# Side-chain edits at the interface of a minibinder and a bifidobacterial regulator

The target is a putative transcriptional regulator from Bifidobacterium coryneforme, possibly a single domain of it: MKPELSEHRPEGLVKIANTLLEKQMNESVRGIFPELTGPQFVIVYYLYEHDGLEVTQKAVSDRFRLSHPTVRGIVKRLVKAGWLTAEPQVDDRRQMVLILTDRARADLTSHRTEVRHALQATGELALKGFSDQESRQLINYLERIIGNMES

The starting design is a 93-residue minibinder: SREEEIYRQMKAAMMALFKAYKAYKNGDPNKELMDRAKRKAEKAMPHFPEDVREKIRALLEEAEETGDPDVLQDARYEFGEGYRAYLKKQANQ

Predicted complex (target, then binder):
């Protein structure tokens, strides 16, 4: 029995794969940080991994291909919940730099092995049975699709 | 200005530390990236307290000995704290 045509097309398969990967990630993150939504965690963890760099709201919008209003809403809720602050950038005060609070950084550091394991486990499950060469080629194909859609 | 140059040195150090960390995290440590990160950090650190400088140096040495990206991330965190403390001091002058 053949799957539906949308499930056979690259764009349909990417959508399904993303949905399943997000579901796995959200379940894992909820076990560690129950107060964060999936999108909130993604932004918070990005800031943690880029600690010390001046990550602006614009950089987050560009990196995750999220609209400016969407990022602004997520940031506002994270600020209210005590996860980050937004401060004008020294070089360009029109840009808002996102900075993890000391509490947020401490929480992420105390759970960083757990978080890393959860993220690695999701990726390993998704790529189970792939050779290194197959994994690198998949990354290349996905980057080419992204590039075509942004040109 | 002198303050603009110090700011640029600190940003350059933080970027170099991040690049070295990214290589460690990807399982492909890079001696040239780490050496550059150490040089940039040393150039920027005279504005930090001596105990903070010594801690950063110890963490960077441990990161090289172990290859552990978490140790390098700890060094980056300590550098970032020194940078933020410096900025607060300048704002309160």
């Amino acid at each position: 029995m053949k799957p539906e045509l949308s499930e056979h097309r690259p764009e349909g398969l990417v959508k399904i794969a993303n949905t399943l990967l997000e579901k796995q990630m959200n379940e894992s993150v909820r076990g560690i940080f129950p107060e964060l939504t999936g999108p909130q965690f993604v932004i918070v963890y990005y800031l943690y991994e880029h600690d010390g760099l001046e990550v602006t709201q614009k950089a987050v919008s560009d990196r995750f291909r999220l609209s400016h209003p969407t990022v602004r809403g997520i940031v506002k809720r994270l600020v209210k919940a005590g996860w980050l602050t937004a401060e004008p950038q020294v070089d360009d005060r029109r840009q808002m730099v996102l900075i993890l609070t000391d509490r947020a950084r401490a929480d992420l550091t105390s759970h960083r092995t757990e978080v890393r394991h959860a993220l690695q486990a999701t990726g390993e499950l998704a790529l189970k049975g792939f050779s290194d060469q197959e994994s690198r080629q998949l990354i290349n194909y996905l980057e080419r699709i992204i590039g075509n859609m942004e040109s | 200005s002198r303050e603009e140059e110090i700011y640029r040195q600190m940003k350059a150090a933080m970027m170099a530390l991040f690049k070295a960390y990214k290589a460690y995290k990807n399982g492909d440590p890079n001696k040239e990236l780490m050496d550059r990160a150490k040089r940039k950090a040393e150039k920027a650190m005279p504005h930090f307290p001596e105990d903070v400088r010594e801690k950063i140096r110890a963490l960077l040495e441990e990161a090289e000995e172990t290859g552990d990206p978490d140790v390098l991330q700890d060094a980056r965190y300590e550098f970032g704290e020194g940078y933020r403390a410096y900025l607060k001091k300048q704002a309160n002058q």

The site centres on the target's Y48, E49 and H50, which end a helix, and the following loop of D51, G52, L53 and E54. Nearby are the target's strand residue I99 and helical residues R105, R112, T113 and R116. The binder meets this surface with helices 1 and 4.

All structures and binding effects described here are predicted by computation, and none has been measured in a laboratory. Each trial edits the parent, meaning the best design so far, and is compared with it. Edits always refer to binder residues.

## Helix 1 and the target's E49 and H50

Trial 1 introduces Y21H into the starting design, and predicted binding declines sharply. In the parent, Y21 on helix 1 hydrogen-bonds to the target's E49, whereas the variant has no reliable bound structure. Histidine can also donate a hydrogen bond, but it is shorter and may not reach the carboxylate.

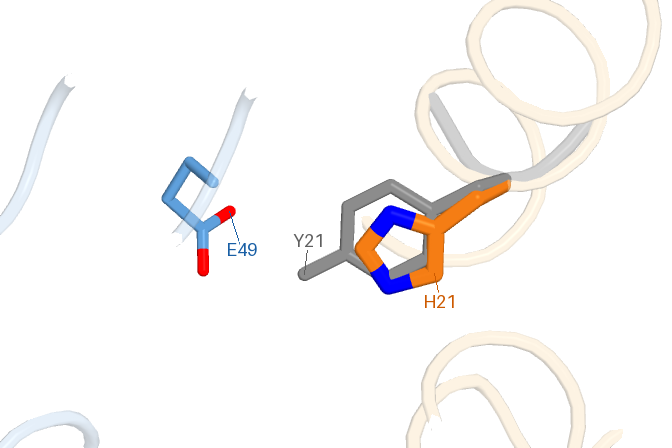
Y21H, laid onto the parent's pose beside the target's E49, with the old side chain in gray, the new one in orange and target residues in blue. Here and below, any dashes link polar atoms that lie close in one sampled model; the text counts only contacts that most of the models share.

For F18H+L87K, in trial 2, the predicted change in binding is negligible. H18 rests against the target's H50 and L53 as F18 did, suggesting that another flat ring can serve here. On helix 4, L87 had no lasting contact, while K87 forms a salt bridge with the target's E54 and touches its V90, which the binder's Y7 no longer does. Small gains and losses may cancel, and the parent is retained.

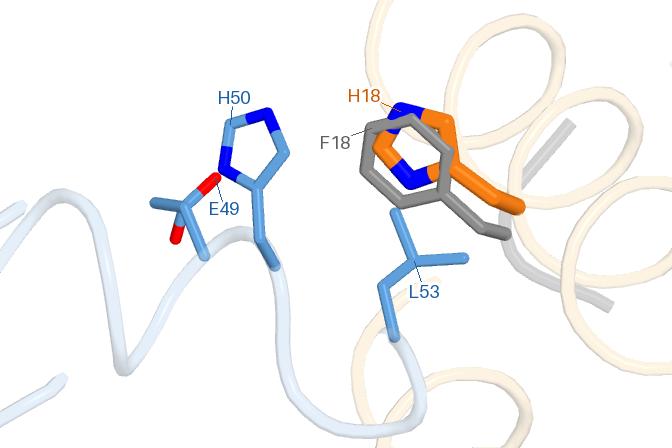
F18H with the target's E49, H50 and L53.

With Y21F+Y83L, in trial 3, the binder appears in the model to bind far less tightly. No dependable pose emerges. Phenylalanine lacks the hydroxyl that Y21 offers the target's E49, and leucine replaces a helix 4 tyrosine that only grazes the target's E54. The missing hydroxyl is a plausible cause, although the edits are not separated.

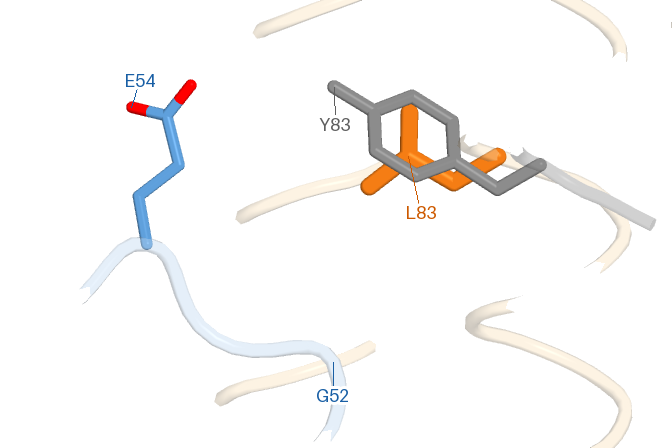
Y83L with the target's G52 and E54.

## Helix 4 and the polar contacts of both helices

When Y7K+D70Q+Q73Y+D74Q enters the parent in trial 4, predicted binding falls steeply. In the parent, Y7 hydrogen-bonds to the target's E54 and lies against its V90 and D91, while Q73 hydrogen-bonds to the backbone of the target's Y48. D70 pairs with the target's R112 and R116, and D74 with R112. The variant cannot be placed with confidence. Neutralizing the acids that face these arginines is probably costly, but the other edits may also contribute.

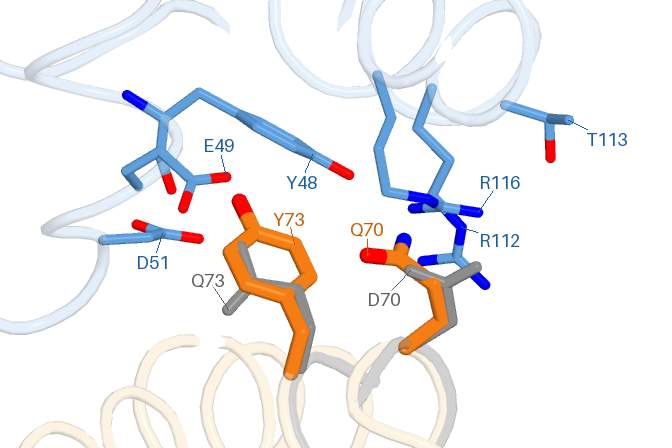
Q73Y and D70Q, laid onto the parent's pose, with the target's Y48, E49, D51, R112, T113 and R116.

Trial 5, M15I+Y21L+K25R+Q73L, gives a predicted decrease in binding. The parent's M15 leans on the target's L53, and K25 forms a salt bridge with the target's E49. Isoleucine and arginine preserve the general character of these residues, but the leucines cannot make the side-chain hydrogen bonds of Y21 and Q73. The variant's pose is uncertain, and no single edit can be blamed.

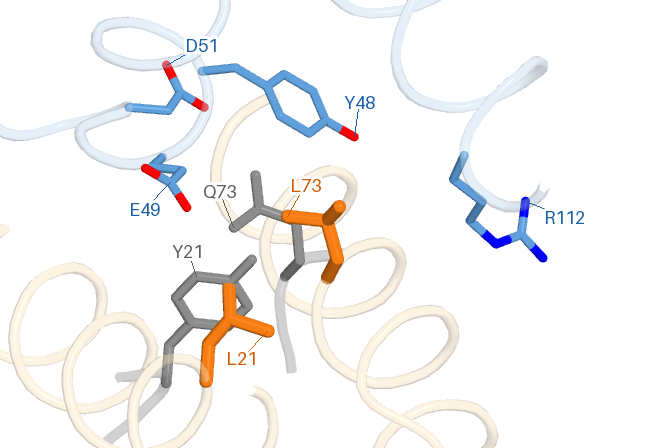
Q73L and Y21L with the target's Y48, E49, D51 and R112.

With Q73L alone, in trial 6, the binder is predicted to hold the target much more weakly. The amide that bonded to the backbone of the target's Y48 is gone, and no reliable pose remains. Either that loss or the shape of leucine may be responsible in this parent. The contacts do not explain why the single edit fares worse than the combination containing it.

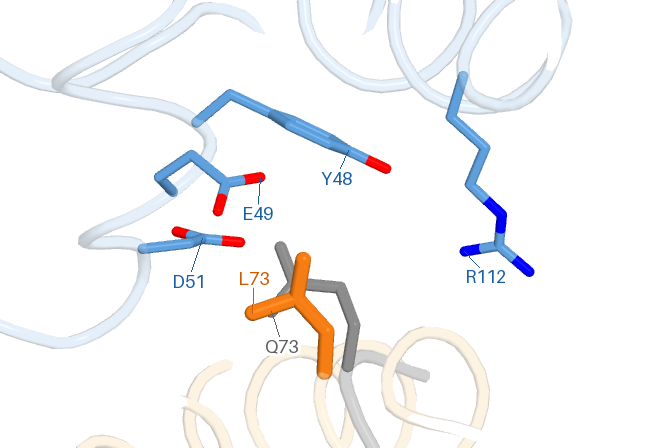
Q73L, laid onto the parent's pose, with the target's Y48, E49, D51 and R112.

When trial 7 introduces Y21N+D74Y, modelled binding drops markedly. The complex is too uncertain to show new contacts. Asparagine is probably too short to replace Y21 at the target's E49, and a bulky, neutral tyrosine cannot reproduce the salt bridge from D74 to the target's R112. Either edit could account for the result.

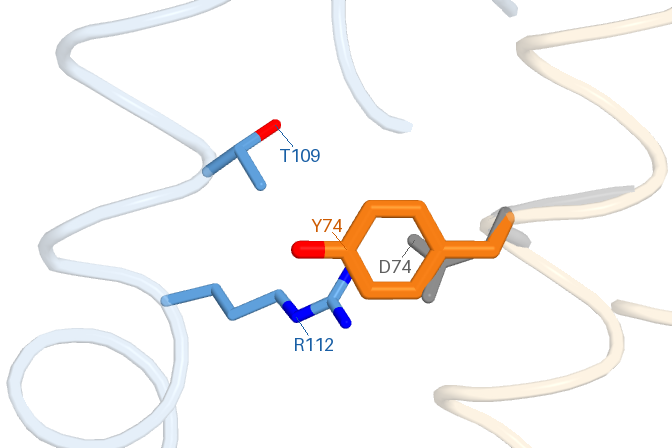
D74Y, laid onto the parent's pose, with the target's T109 and R112.

For F18L+K25L+D70P+Y83L, in trial 8, the prediction is a large decrease in binding. The edits remove the ring lying on the target's H50 and L53, the charges paired with its E49, R112 and R116, and a tyrosine near its E54. Proline may also distort the beginning of helix 4. With no trustworthy pose, these effects cannot be disentangled.

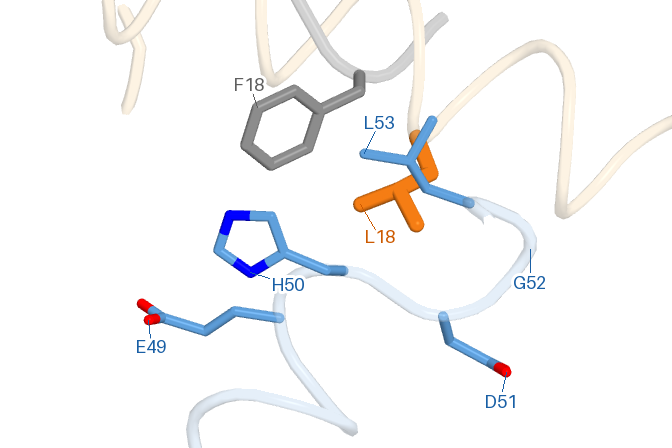
F18L with the target's E49, H50, D51, G52 and L53.

With G80A, in trial 9, the binder appears far weaker in the prediction. G80 makes no persistent target contact, yet adding a methyl group leaves the binder without a well-defined placement. Alanine normally suits a helix better than glycine, so the likely explanation is crowding where helix 4 passes the target's loop near G52.

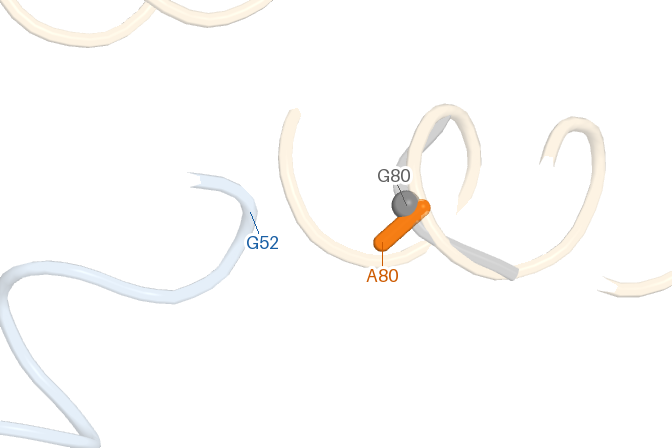
G80A, laid onto the parent's pose, with the target's G52.

## The target's D51–E54 loop and its surroundings

When M14V+P69S+R76Q+L87K is introduced in trial 10, predicted binding improves. On helix 1, V14 touches the target's G52 and L53, where methionine touched only G52. On helix 4, R76 hydrogen-bonded to the backbone of the target's E49 and D51, and Q76 keeps the D51 bond. Position 69 has no lasting target contact before or after. K87 again pairs with the target's E54, and the unedited Q73 gains a hydrogen bond to the target's R112.

A snugger fit around the loop may explain the gain, but no edit earns the credit alone, and L87K also appeared in the neutral trial 2. This variant becomes the parent.

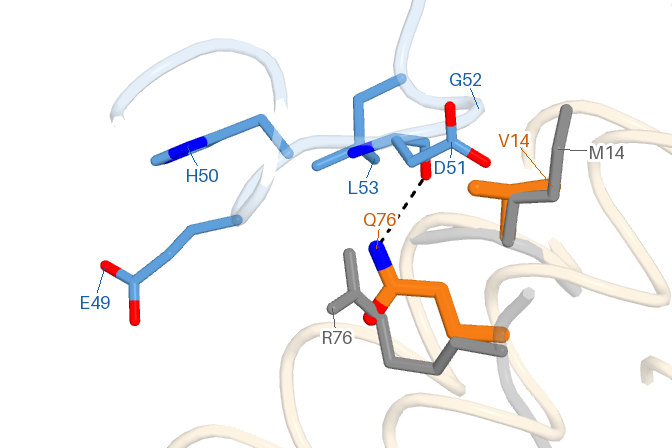
R76Q and M14V with the target's E49, H50, D51, G52 and L53.

The computed effect of K22M+N92A, in trial 11, is an increase in binding. K22 on helix 1 only brushed the target's E49, and neither M22 nor the old or new residue at 92 holds a steady contact. The contacts therefore do not explain the gain, though methionine and alanine both favor helices and might stabilize the binder. Both edits are carried forward.

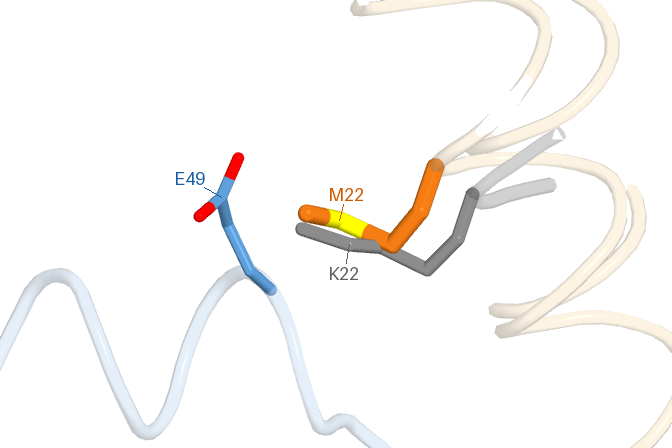
K22M with the target's E49.

With K11L, in trial 12, the binder is expected to bind less tightly. In this parent, K11 on helix 1 forms a salt bridge with the target's D91, whereas L11 makes no sustained contact. The binder's V14 also loses the target's G52, and F18 and Y21 lose its E49. Helix 4 gains bonds from Q73 to the target's Y48 backbone, from D74 to its R105 and from K87 to its D91, but these apparently fail to compensate. The lysine may help keep helix 1 seated.

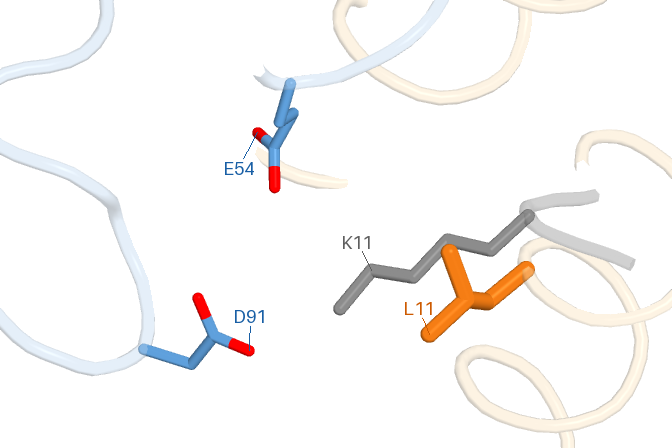
K11L with the target's E54 and D91.

When trial 13 introduces K11Y, predicted binding declines severely. Tyrosine likewise gives up the salt bridge to the target's D91, and this time no credible pose is found. Both replacements are consistent with a preference for positive charge beside the target's acids, and the bulky ring may impose a further cost.

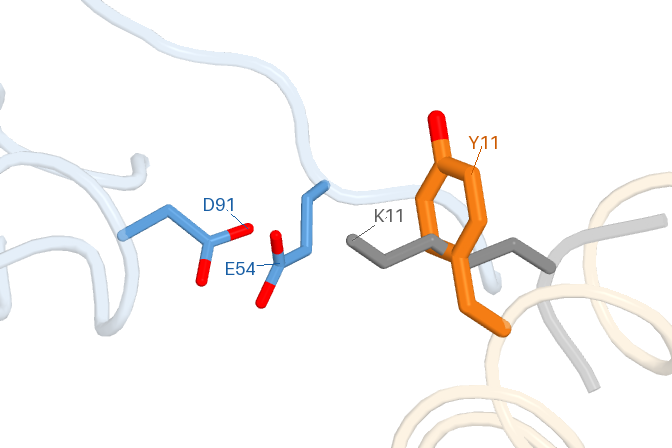
K11Y with the target's E54 and D91.

For F18L+Q76D, in trial 14, the predicted change is a large loss of binding. In this parent, F18 lies against the target's E49, H50 and L53, and Q76 hydrogen-bonds to the backbone of the target's E49 and D51. The variant has no dependable pose. Leucine lacks the flat ring, while aspartate cannot donate to backbone carbonyls and brings negative charge to an acidic patch. Either could be decisive.

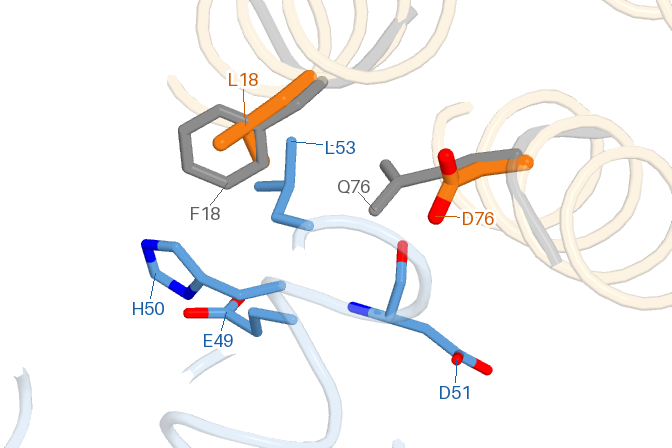
Q76D and F18L, laid onto the parent's pose, with the target's E49, H50, D51 and L53.

## Helix 4 beside the target's Y48 and D51

With Y77H, in trial 15, the binder appears in the model to bind far more tightly. Y77 lay against the target's D51 and R105. H77 keeps the D51 contact, settles against the target's Y48 and hydrogen-bonds to its backbone. The smaller ring probably fits closer and presents a polar nitrogen at a suitable distance.

Elsewhere, the binder's E81 is no longer close to the like charge of the target's D51. The gain survives the loss of K25's packing on the target's E49 and a new approach of the binder's R84 to the positive target residue R105. Y77H joins the parent.

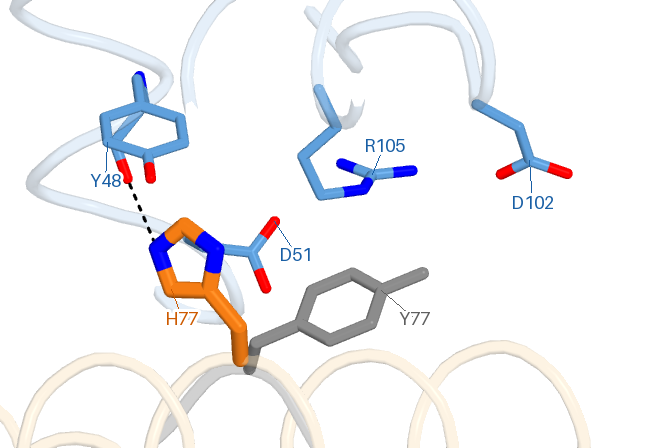
Y77H with the target's Y48, D51, D102 and R105.

When R84A is introduced in trial 16, predicted binding deteriorates sharply. R84 forms a salt bridge with the target's D51 while sitting near its R105. Alanine removes both the attraction and the repulsion, and the binder no longer docks convincingly. The salt bridge thus seems to be worth more than the nearby like charge costs.

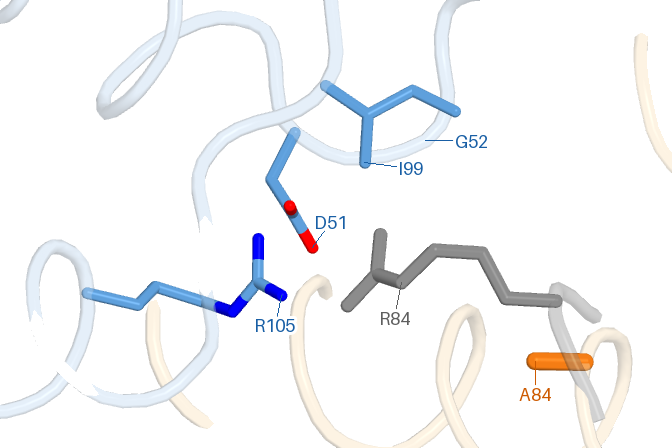
R84A, laid onto the parent's pose, with the target's D51, G52, I99 and R105.

For Q73I, in trial 17, predicted binding is essentially unchanged. Q73 rests on the target's Y48 and hydrogen-bonds to its R112. I73 gives up that bond but lies against the target's Y48 and E49, and the binder's Y21 gains packing on E49. Packing seems to replace the polar contact. The contrast with Q73L may reflect side-chain shape or the different parent, in which H77 bonds to the Y48 backbone. The parent keeps Q73.

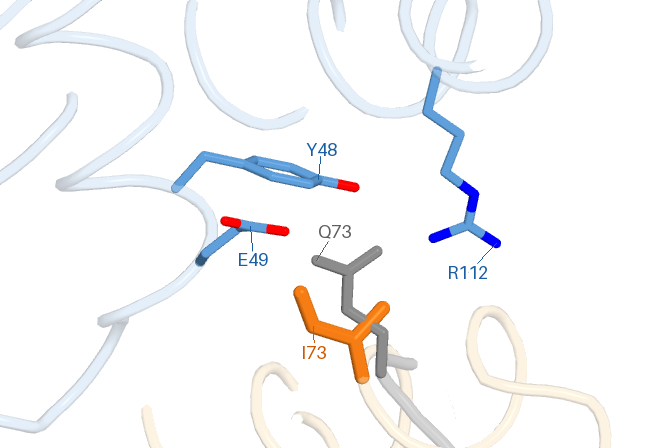
Q73I with the target's Y48, E49 and R112.

With F18K+D70W+H77A+R84D, in trial 18, the binder is predicted to bind far less tightly. No reliable complex is obtained. The edits remove the ring on the target's H50 and L53, the acid that pairs with its R112 and R116, and the histidine bonded to its Y48. They also put a negative charge opposite the target's D51. Each is a plausible liability, but their shares are unknown.

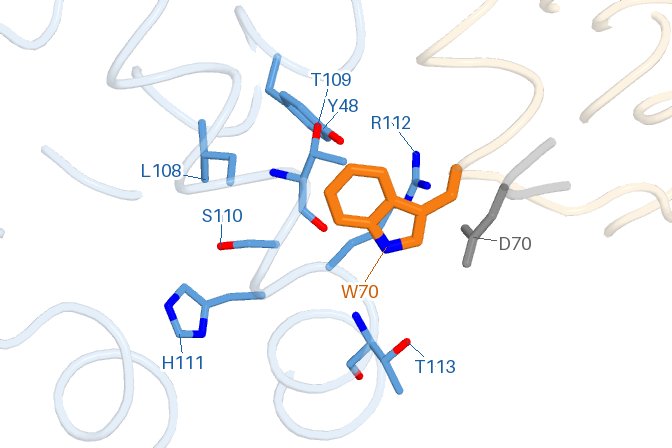
D70W, laid onto the parent's pose, with the target's Y48, L108, T109, S110, H111, R112 and T113.

## What the target wants from a binder

The best design carries M14V+K22M+P69S+R76Q+Y77H+L87K+N92A. It has a confidently modelled interface and is predicted to bind far better than the starting design.

Its sequence is: SREEEIYRQMKAAVMALFKAYMAYKNGDPNKELMDRAKRKAEKAMPHFPEDVREKIRALLEEAEETGDSDVLQDAQHEFGEGYRAYKKKQAAQ

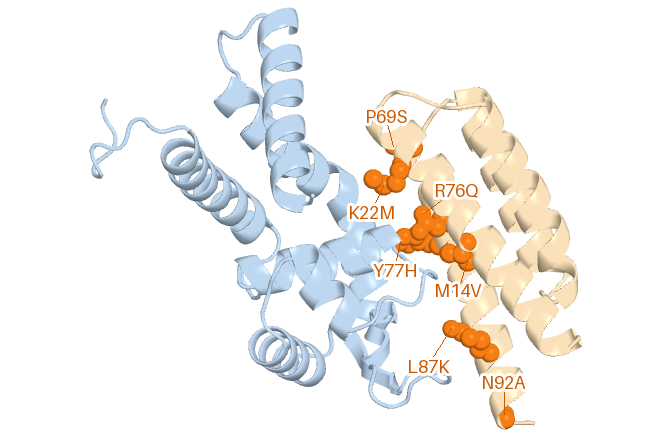
The whole final complex, with the target in pale blue, the binder in pale orange and the side chains that differ from the start as orange spheres.

On helix 1, the predictions favor nonpolar side chains at 14 and 15 against the target's L53, and a flat ring at 18 over its H50 and L53. The target's E49 is best served by tyrosine at 21, with lysine at 25 alongside. Lysine is also preferred at 11, although its salt bridge is not among the final design's contacts.

On helix 4, they favor histidine at 77 against the target's Y48 and D51, glycine at 80, and arginine at 84 opposite the target's D51. Single edits support each of these choices. Less direct evidence supports acids at 70 and 74 facing the target's arginines, a hydrogen-bond donor such as glutamine at 76, and Y83 and K87 at the target's E54. Position 73 accepts glutamine or, in the final background, isoleucine.

The predictions argue against shortening Y21, enlarging G80, removing the positive charge at 11 or 84, and placing acids beside the target's E49 and D51. Overall, they favor a binder that fits closely around the target's Y48–E54 segment, with positive charges facing its acids and negative charges facing R112 and R116.